Reading an Antibody Interface with the Toxin RelE

An arginine on a loop of RelE, an addiction module toxin from Burkholderiales, meets this antibody's heavy chain (HC), while the light chain (LC) lies against a helix. Structures and binding outcomes here are all computed estimates that no experiment has tested.

Target sequence: MAEPVYVVEGFRRWMRRQVLRDIDLCRAVAEMAGGLIDADLGSGLLKKRVARSGAGKSGGYRVLVANRRGGAWFFIDGFAKSSRANVSEKQLRLRRMAAMRLTAMTGGERQSALLEGELKEVDCDAKTEVRSN

Starting Fv, the first parent: VH: EVQLQESGPSLVKPSQTLSLTCSVTGDSVTSNWWSWIRKFPGNKLEYMGYIDFNGDADYHPSLKSRISITRDTSKNQYYLQLNSVTTEDTATYYCASRGQLVWGAGTTVTVSS VL: DIVLTQSPATLSVTPGDSVSLSCRASQSVSFGLHWYQQKSHESPRLLIKYADTLDSGIPSRFSGSGSGTDFTLSINSVETEDFGMYFCQQAYIFPSTFGGGTKLEIK

The predicted pose of the binder on its target:
Amino acid sequence: MAEPVYVVEGFRRWMRRQVLRDIDLCRAVAEMAGGLIDADLGSGLLKKRVARSGAGKSGGYRVLVANRRGGAWFFIDGFAKSSRANVSEKQLRLRRMAAMRLTAMTGGERQSALLEGELKEVDCDAKTEVRSN
Amino acid sequence: EVQLQESGPSLVKPSQTLSLTCSVTGDSVTSNWWSWIRKFPGNKLEYMGYIDFNGDADYHPSLKSRISITRDTSKNQYYLQLNSVTTEDTATYYCASRGQLVWGAGTTVTVSS
Amino acid sequence: DIVLTQSPATLSVTPGDSVSLSCRASQSVSFGLHWYQQKSHESPRLLIKYADTLDSGIPSRFSGSGSGTDFTLSINSVETEDFGMYFCQQAYIFPSTFGGGTKLEIK
């Protein structure tokens, strides 16, 4: 069985302002699960570039994702490619702490986080037609 | 451009340990996840396992008791060790980058008395 | 382990024909499906990665489609160098697994 994919509330709010779709997150997870990641930032925190789907030449996105081997995937943070290049060391430390907490959650803790709205599940198992370009 | 080259013995006796080396050029061994894959006579392929950015490995459950994948960052190499081999381990062994899906040329290992 | 079932086992065609090869997964592998060509005595050659992305240097007559459980490799106007073995690999759920292959041969 594939591991679940979640977005945290802050990522979900950021994502609503973007042209980023759930299918783009599912593609990113498939790439990361296959070993294609842009940086391992420690403590289960990963950096991944996500290409923008659709027409136009707008830049892509960078996302911060929490995952430990064999565990669920958590999208924590996102940035447009043209935005601030660096996250402060303090901000990076906070993201690592979040990654450690999220990846250590039990199934029951994840269920509670879903009910409270901290997490939302992304359905990557739905059958979807994929267009090649 | 990433290039991978397998090296090691072509013949190993049953019950011995098979040891193979993958030499990586064009990338750092610490910058990727690296795999070992083998192809049996009859063309069946088996994914044996990988080593991640941190040097931690994950193995196919059927091999877990006798396999080890390690690396040496100073030599930019990673390694396969398969203990207690039998004739069923006769195969062509490939190293590969896990995410970029670049394969080495392969090395054929025969397990025979 | 995820079983990948490739069909047909053998496909006999004349150069210039267009063909489609199937790979079905026993459960969803999302977009984590790759296609390879392997000719006798050679390493596998990556054609399509992550379901539908053509690898660098691969002719545009090759294309991939699908997600989840059903995947297709298409070759538009088969060339003589295209004959050989084709197999799929899923790398979404560990351990990664491979299909049994489709042999593309000259009619």

Numbering runs sequentially along each chain. Antibody residues are marked HC or LC, and unmarked residues belong to the target.

1. LC Tyr92 rests against the target's Ala2, Val29, Ala30 and Ala33. True or false: LC Tyr92→Met would boost affinity? False; predicted affinity stays about level, and the parent stands. Methionine keeps only Ala2 and Ala30, and LC Tyr50 loses Leu36. A flexible hydrophobic side chain seems an adequate substitute for the ring.

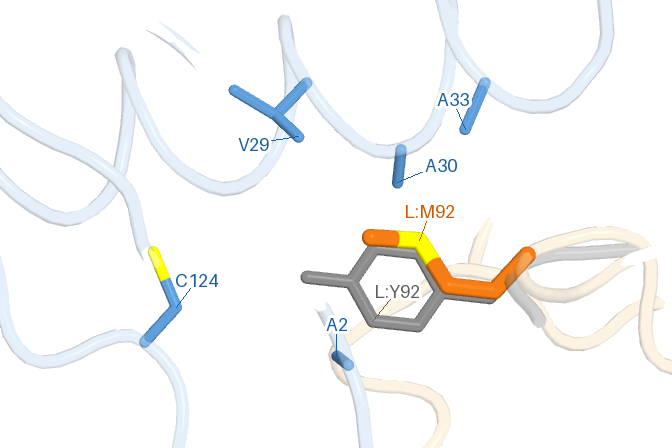
LC Tyr92→Met, with the old side chain gray, the new one orange, and target Ala2, Val29, Ala30 and Ala33 blue. In every panel, a dashed line is a polar contact in that particular model; the description keeps to bonds found in a majority of the models.

2. HC Gly99 grazes Gly34, Gly35 and Leu36, while LC Tyr50 covers Ala30, Glu31 and Leu36. Would HC Gly99→Ser/LC Tyr50→Glu bind any differently from the parent? Yes, far more weakly by prediction, and the candidate is dropped. No reliable bound arrangement emerges. Glutamate might repel Glu31, or serine might crowd the target backbone, but the effects cannot be separated.

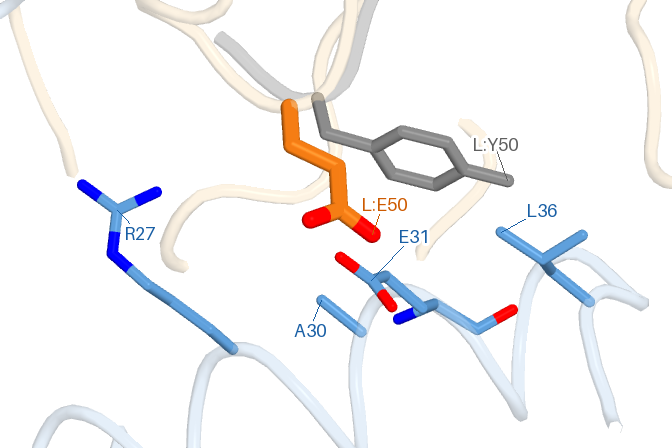
LC Tyr50→Glu, laid onto the parent's pose, with target Arg27, Ala30, Glu31 and Leu36.

3. LC Ile93 touches Met1 and Ala2. Does binding get worse or better with LC Ile93→Thr? Most likely neither, in the prediction, so isoleucine stays. Threonine makes no lasting target contact, which suggests that this packing against the target's N-terminus contributes little.

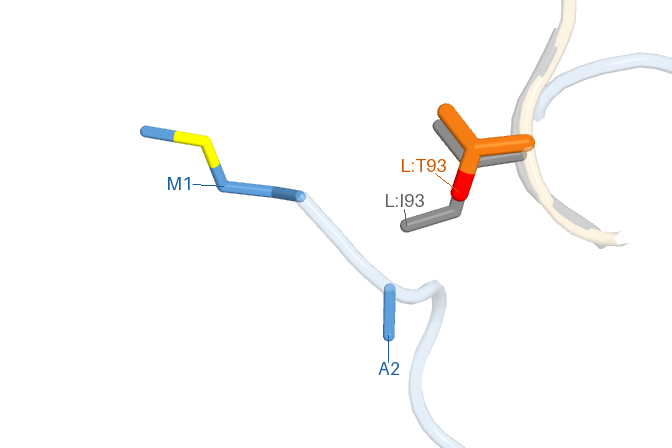
LC Ile93→Thr beside target Met1 and Ala2.

4. HC Asp52 forms a salt bridge with the loop arginine, Arg69, which HC Asp56 only brushes. What is the verdict on HC Asp52→Asn/HC Asp56→Glu: tighter, looser or the same? About the same, as modelled, and the parent is kept. Neither new residue holds on to the target. The salt bridge appears dispensable here, perhaps because water competes well for these charges.

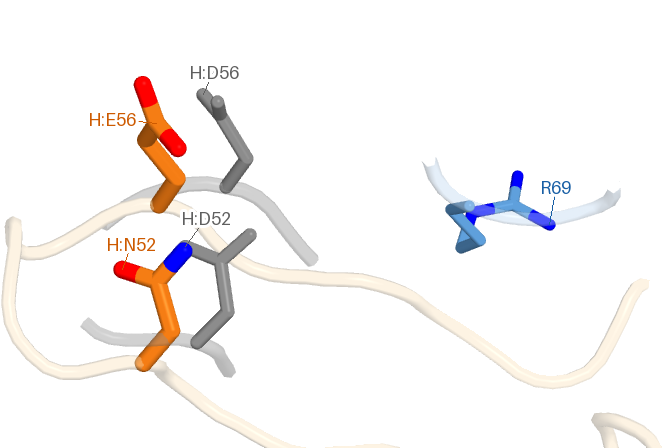
HC Asp52→Asn/HC Asp56→Glu with target Arg69.

5. LC Tyr50 lies on Ala30, Glu31 and Leu36, and LC Asp52 forms a salt bridge with Arg27. True or false: LC Tyr50→Asn/LC Asp52→Trp would raise affinity? False; predicted affinity falls steeply, and both mutations are discarded. The candidate cannot be placed on the target with confidence. Losing the aromatic surface, losing the charge pair or adding tryptophan's bulk could each be responsible.

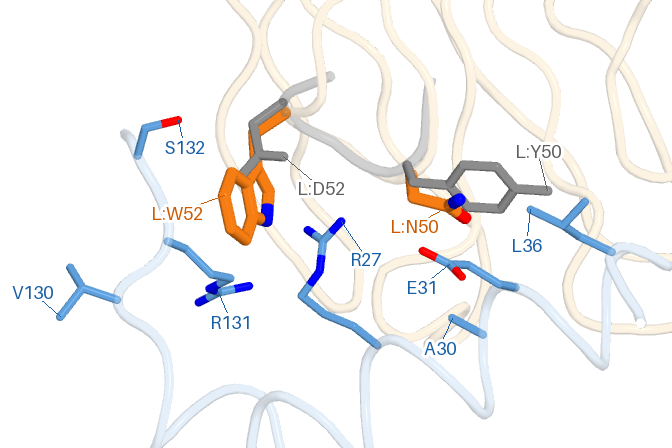
LC Tyr50→Asn/LC Asp52→Trp with target Arg27, Ala30, Glu31 and Leu36.

6. HC Asp58 leans on Arg69, and LC Asp52 pairs with Arg27. Would HC Asp58→Trp/LC Asp52→Tyr change binding? Yes, it is predicted to weaken, so the parent remains. Tryptophan still meets Arg69, while tyrosine lies against Arg27 and hydrogen-bonds to it. A neutral hydrogen bond may be a poor replacement for the salt bridge, though both mutations remove a negative charge beside an arginine and either could be costly.

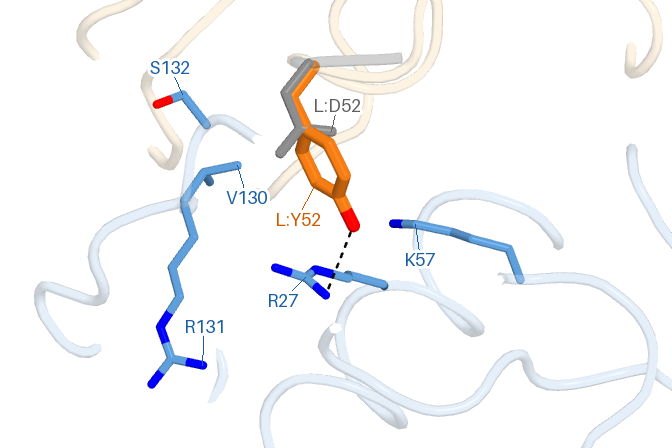
LC Asp52→Tyr with target Arg27, Lys57 and Arg131.

7. HC Arg98 hydrogen-bonds to the backbone of Ala33 and sits against Gly34. Can you tell whether binding gets worse or better with HC Arg98→Gln? Better, by prediction, and this candidate becomes the parent. Glutamine keeps Gly34 but loses the hydrogen bond, while HC Trp33 gains contact with Gly34. The neighbouring side chains may settle more comfortably, although the contacts do not clearly explain the gain.

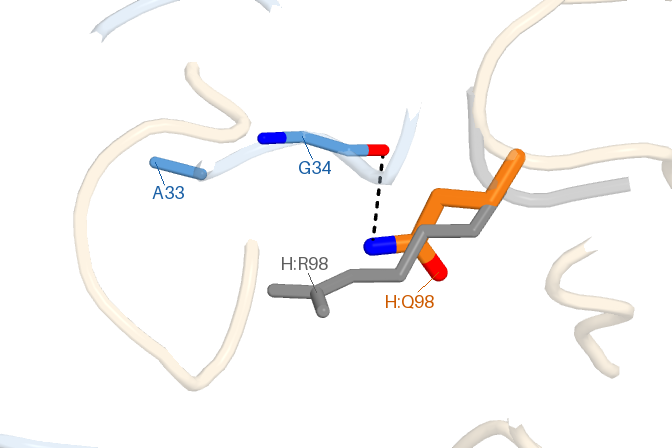
HC Arg98→Gln beside target Ala33 and Gly34.

8. HC Gly99 lies just within reach of Gly34, Gly35 and Leu36. Is binding tighter, looser or the same with HC Gly99→Phe? Far looser, as computed, so glycine stays. There is no dependable complex to inspect. A phenyl ring probably finds no room, or the antibody loop may need a backbone shape that favors glycine.

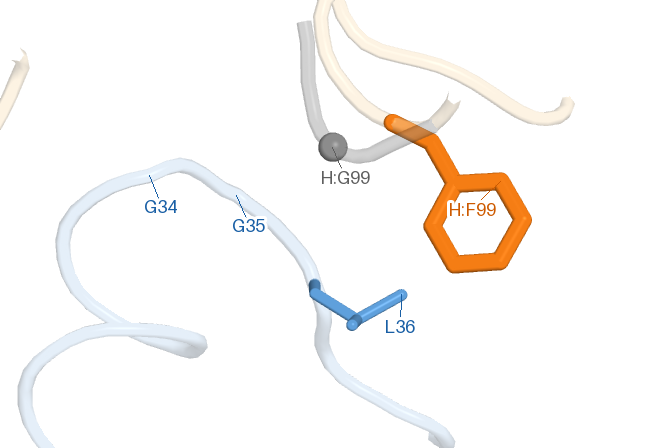
HC Gly99→Phe with target Gly34, Gly35 and Leu36.

9. HC Trp33 covers Gly34, Gly35 and Ile37, whereas LC Thr53 has no stable partner on the target. True or false: HC Trp33→Gln/LC Thr53→Gln would boost affinity? True, predicted affinity goes up, and both mutations carry forward. HC Gln33 only skims Gly35 and Ile37, but LC Gln53 hydrogen-bonds to Glu31. HC Gln98 also gains contact with Gly35, and HC Gln100 with Leu36. The longer polar reach on the LC may help, as may the space freed on the HC; neither is tested alone.

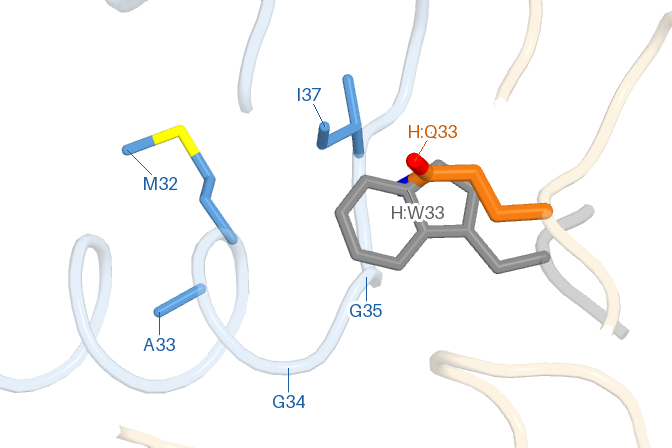
HC Trp33→Gln with target Gly34, Gly35 and Ile37.

10. HC Gln98 now rests on Gly35, and LC Ala91 lightly touches Ala33 and Gly34. Would HC Gln98→Arg/LC Ala91→Thr bind any differently from the parent? Yes, more strongly in the prediction, making this the new parent. The restored arginine regains its hydrogen bond to the Ala33 backbone and spans Gly34 and Gly35. LC Thr91 makes only glancing contact, and LC Tyr92 loses Val29. Since removing this arginine helped in candidate 7, either its value depends on the changed surroundings or threonine helps in a way the contacts do not show.

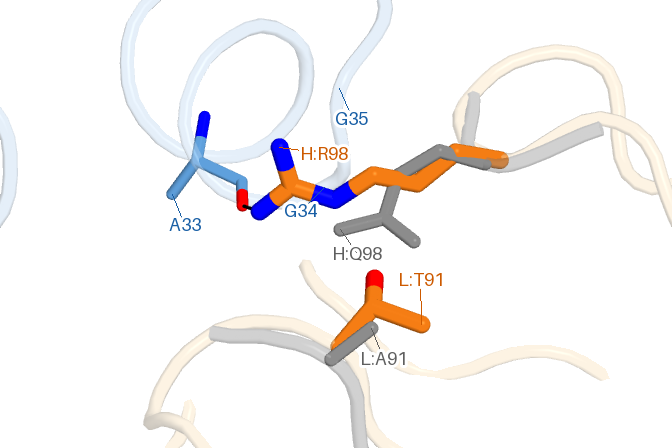
HC Gln98→Arg/LC Ala91→Thr with target Ala33, Gly34 and Gly35.

11. LC Tyr92 now contacts Ala2 and Ala30. Does binding get worse or better with LC Tyr92→Phe? Most likely neither, as modelled, and tyrosine is retained. Phenylalanine keeps those partners and adds Ala33. Together with the earlier methionine, this suggests that hydrophobic bulk suffices and the hydroxyl matters little.

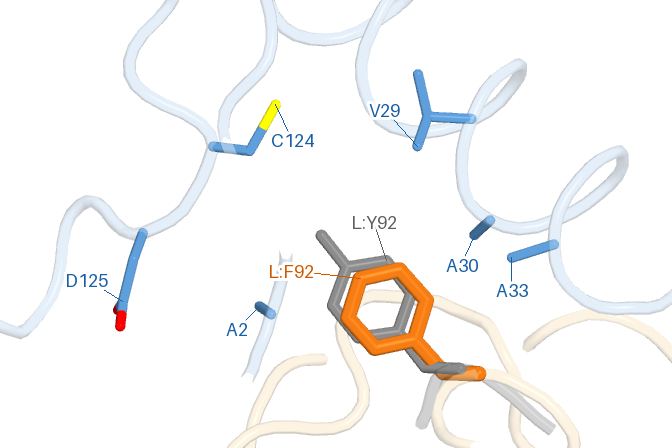
LC Tyr92→Phe with target Ala2, Val29, Ala30 and Ala33.

12. LC Ser28 sits against Asp125. What is your verdict on LC Ser28→Asn: tighter, looser or the same? Predicted binding is about the same, and the parent is unchanged. Asparagine merely brushes Cys124 and Asp125, and LC Ile93 loses Ala2. These contacts near the target's termini seem to bear little load.

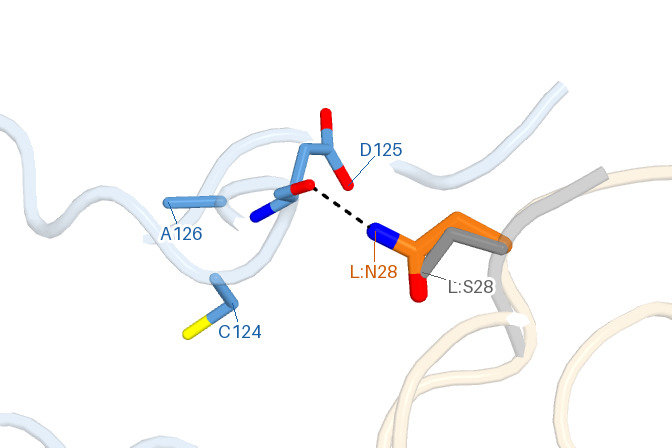
LC Ser28→Asn beside target Cys124, Asp125 and Ala126.

13. HC Phe53 lies against Ile37 and Asp40. True or false: HC Phe53→Tyr would raise affinity? False; computed affinity stays roughly level, so phenylalanine remains. Tyrosine keeps Ile37 and gives up Asp40. Either ring can presumably supply the hydrophobic contact with isoleucine, and the added hydroxyl brings no evident benefit.

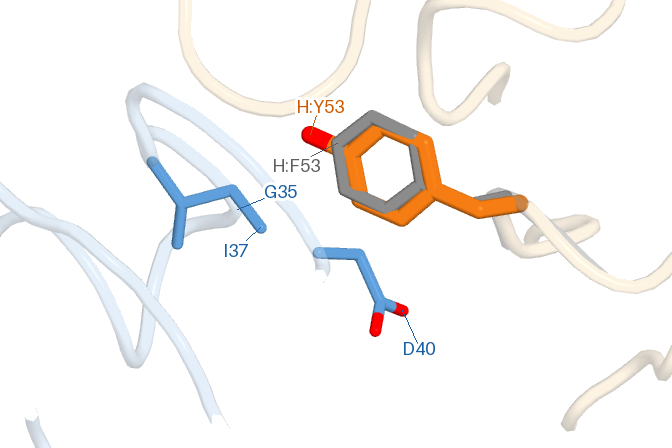
HC Phe53→Tyr with target Gly35, Ile37 and Asp40.

14. HC Gln100 contacts Leu36, and LC Phe31 nestles against Ile23, Cys26 and Arg27. Would HC Gln100→Met/LC Phe31→Met bind any differently? Yes, it is expected to bind more weakly and is set aside. HC Met100 scarcely reaches Leu36, LC Met31 keeps the ring's partners, and LC Ile93 loses Ala2. The cost could come from looser contact with Leu36 or from replacing a rigid ring with a flexible chain.

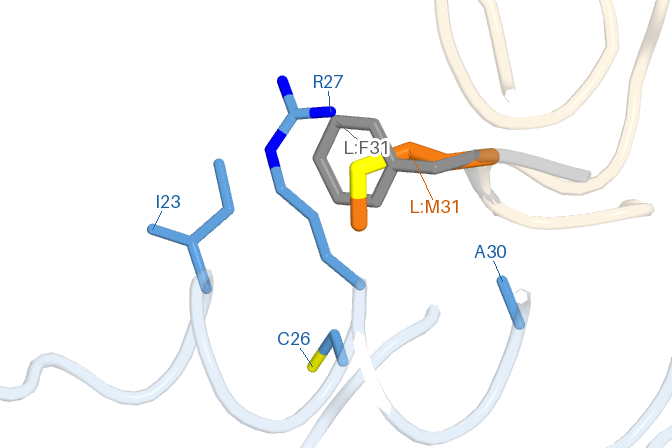
LC Phe31→Met with target Ile23, Cys26, Arg27 and Ala30.

15. HC Tyr50 only grazes Arg69 in this parent. Can you tell whether binding gets worse or better with HC Tyr50→Pro? Worse, by prediction, so tyrosine stays. Proline makes no persistent target contact, but so small a loss hardly explains the result. It may instead distort the strand leading into the HC loop that faces Arg69.

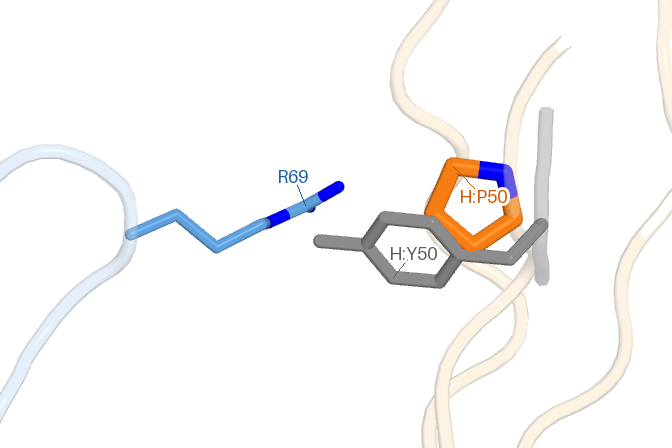
HC Tyr50→Pro with target Arg69.

16. LC Tyr50 covers Ala30, Glu31 and Leu36, while LC Thr91 skims Ala33 and Gly34. Is binding tighter, looser or the same with LC Tyr50→Gly/LC Thr91→Asp? Far looser, as modelled, and the parent stands. Glycine only brushes Arg27 and Glu31. LC Asp91 meets Gly34 with a backbone-to-backbone hydrogen bond, HC Arg98 also bonds to that backbone, and HC Leu101 reaches Leu36. However, HC Gln33 loses a hydrogen bond to the Gly35 backbone, HC Gln100 loses Leu36, and LC Phe31 loses Cys26. Removing the ring plausibly unsettles the interface, though the new charge may also hurt.

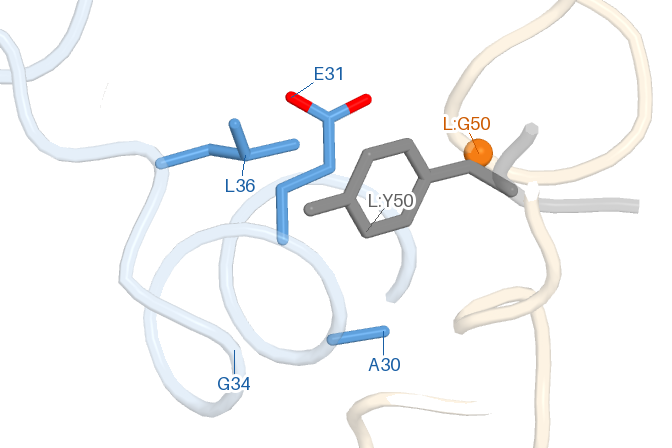
LC Tyr50→Gly with target Ala30, Glu31, Gly34 and Leu36.

The best design is candidate 10, predicted to bind far better than the start. Its net mutations are HC Trp33→Gln/LC Thr53→Gln/LC Ala91→Thr, with HC Arg98 restored.

Final sequence: VH: EVQLQESGPSLVKPSQTLSLTCSVTGDSVTSNQWSWIRKFPGNKLEYMGYIDFNGDADYHPSLKSRISITRDTSKNQYYLQLNSVTTEDTATYYCASRGQLVWGAGTTVTVSS VL: DIVLTQSPATLSVTPGDSVSLSCRASQSVSFGLHWYQQKSHESPRLLIKYADQLDSGIPSRFSGSGSGTDFTLSINSVETEDFGMYFCQQTYIFPSTFGGGTKLEIK

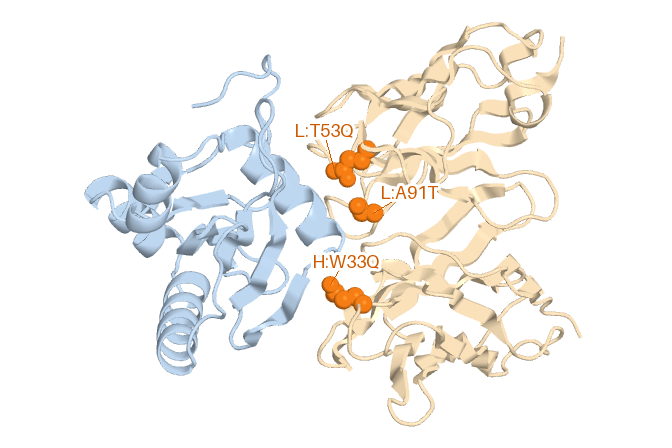
The final complex, with the target pale blue, the binder pale orange and side chains that differ from the start as orange spheres.

The predictions favor a binder centred on the target's helix from Ile23 to Gly34 and the loop just after it. Along the helix, they favor aromatic rings at LC 31 and LC 50, aspartate at LC 52 facing Arg27, and glutamine at LC 53 reaching Glu31. From Ala33 to Leu36, the favored combination has HC Gln33 and HC Arg98 bonding to backbone, HC Gln100 against the leucine, glycine at HC 99 and threonine at LC 91. Most of these preferences are inferred from paired mutations, so individual contributions remain uncertain.

LC 28, LC 92, LC 93 and HC 53 tolerate the substitutions tried, and the salt bridge to Arg69 appears optional. The predictions argue against bulk at HC 99, proline at HC 50 and stripping the ring from LC 50, a change shared by three of the four candidates with the steepest predicted losses.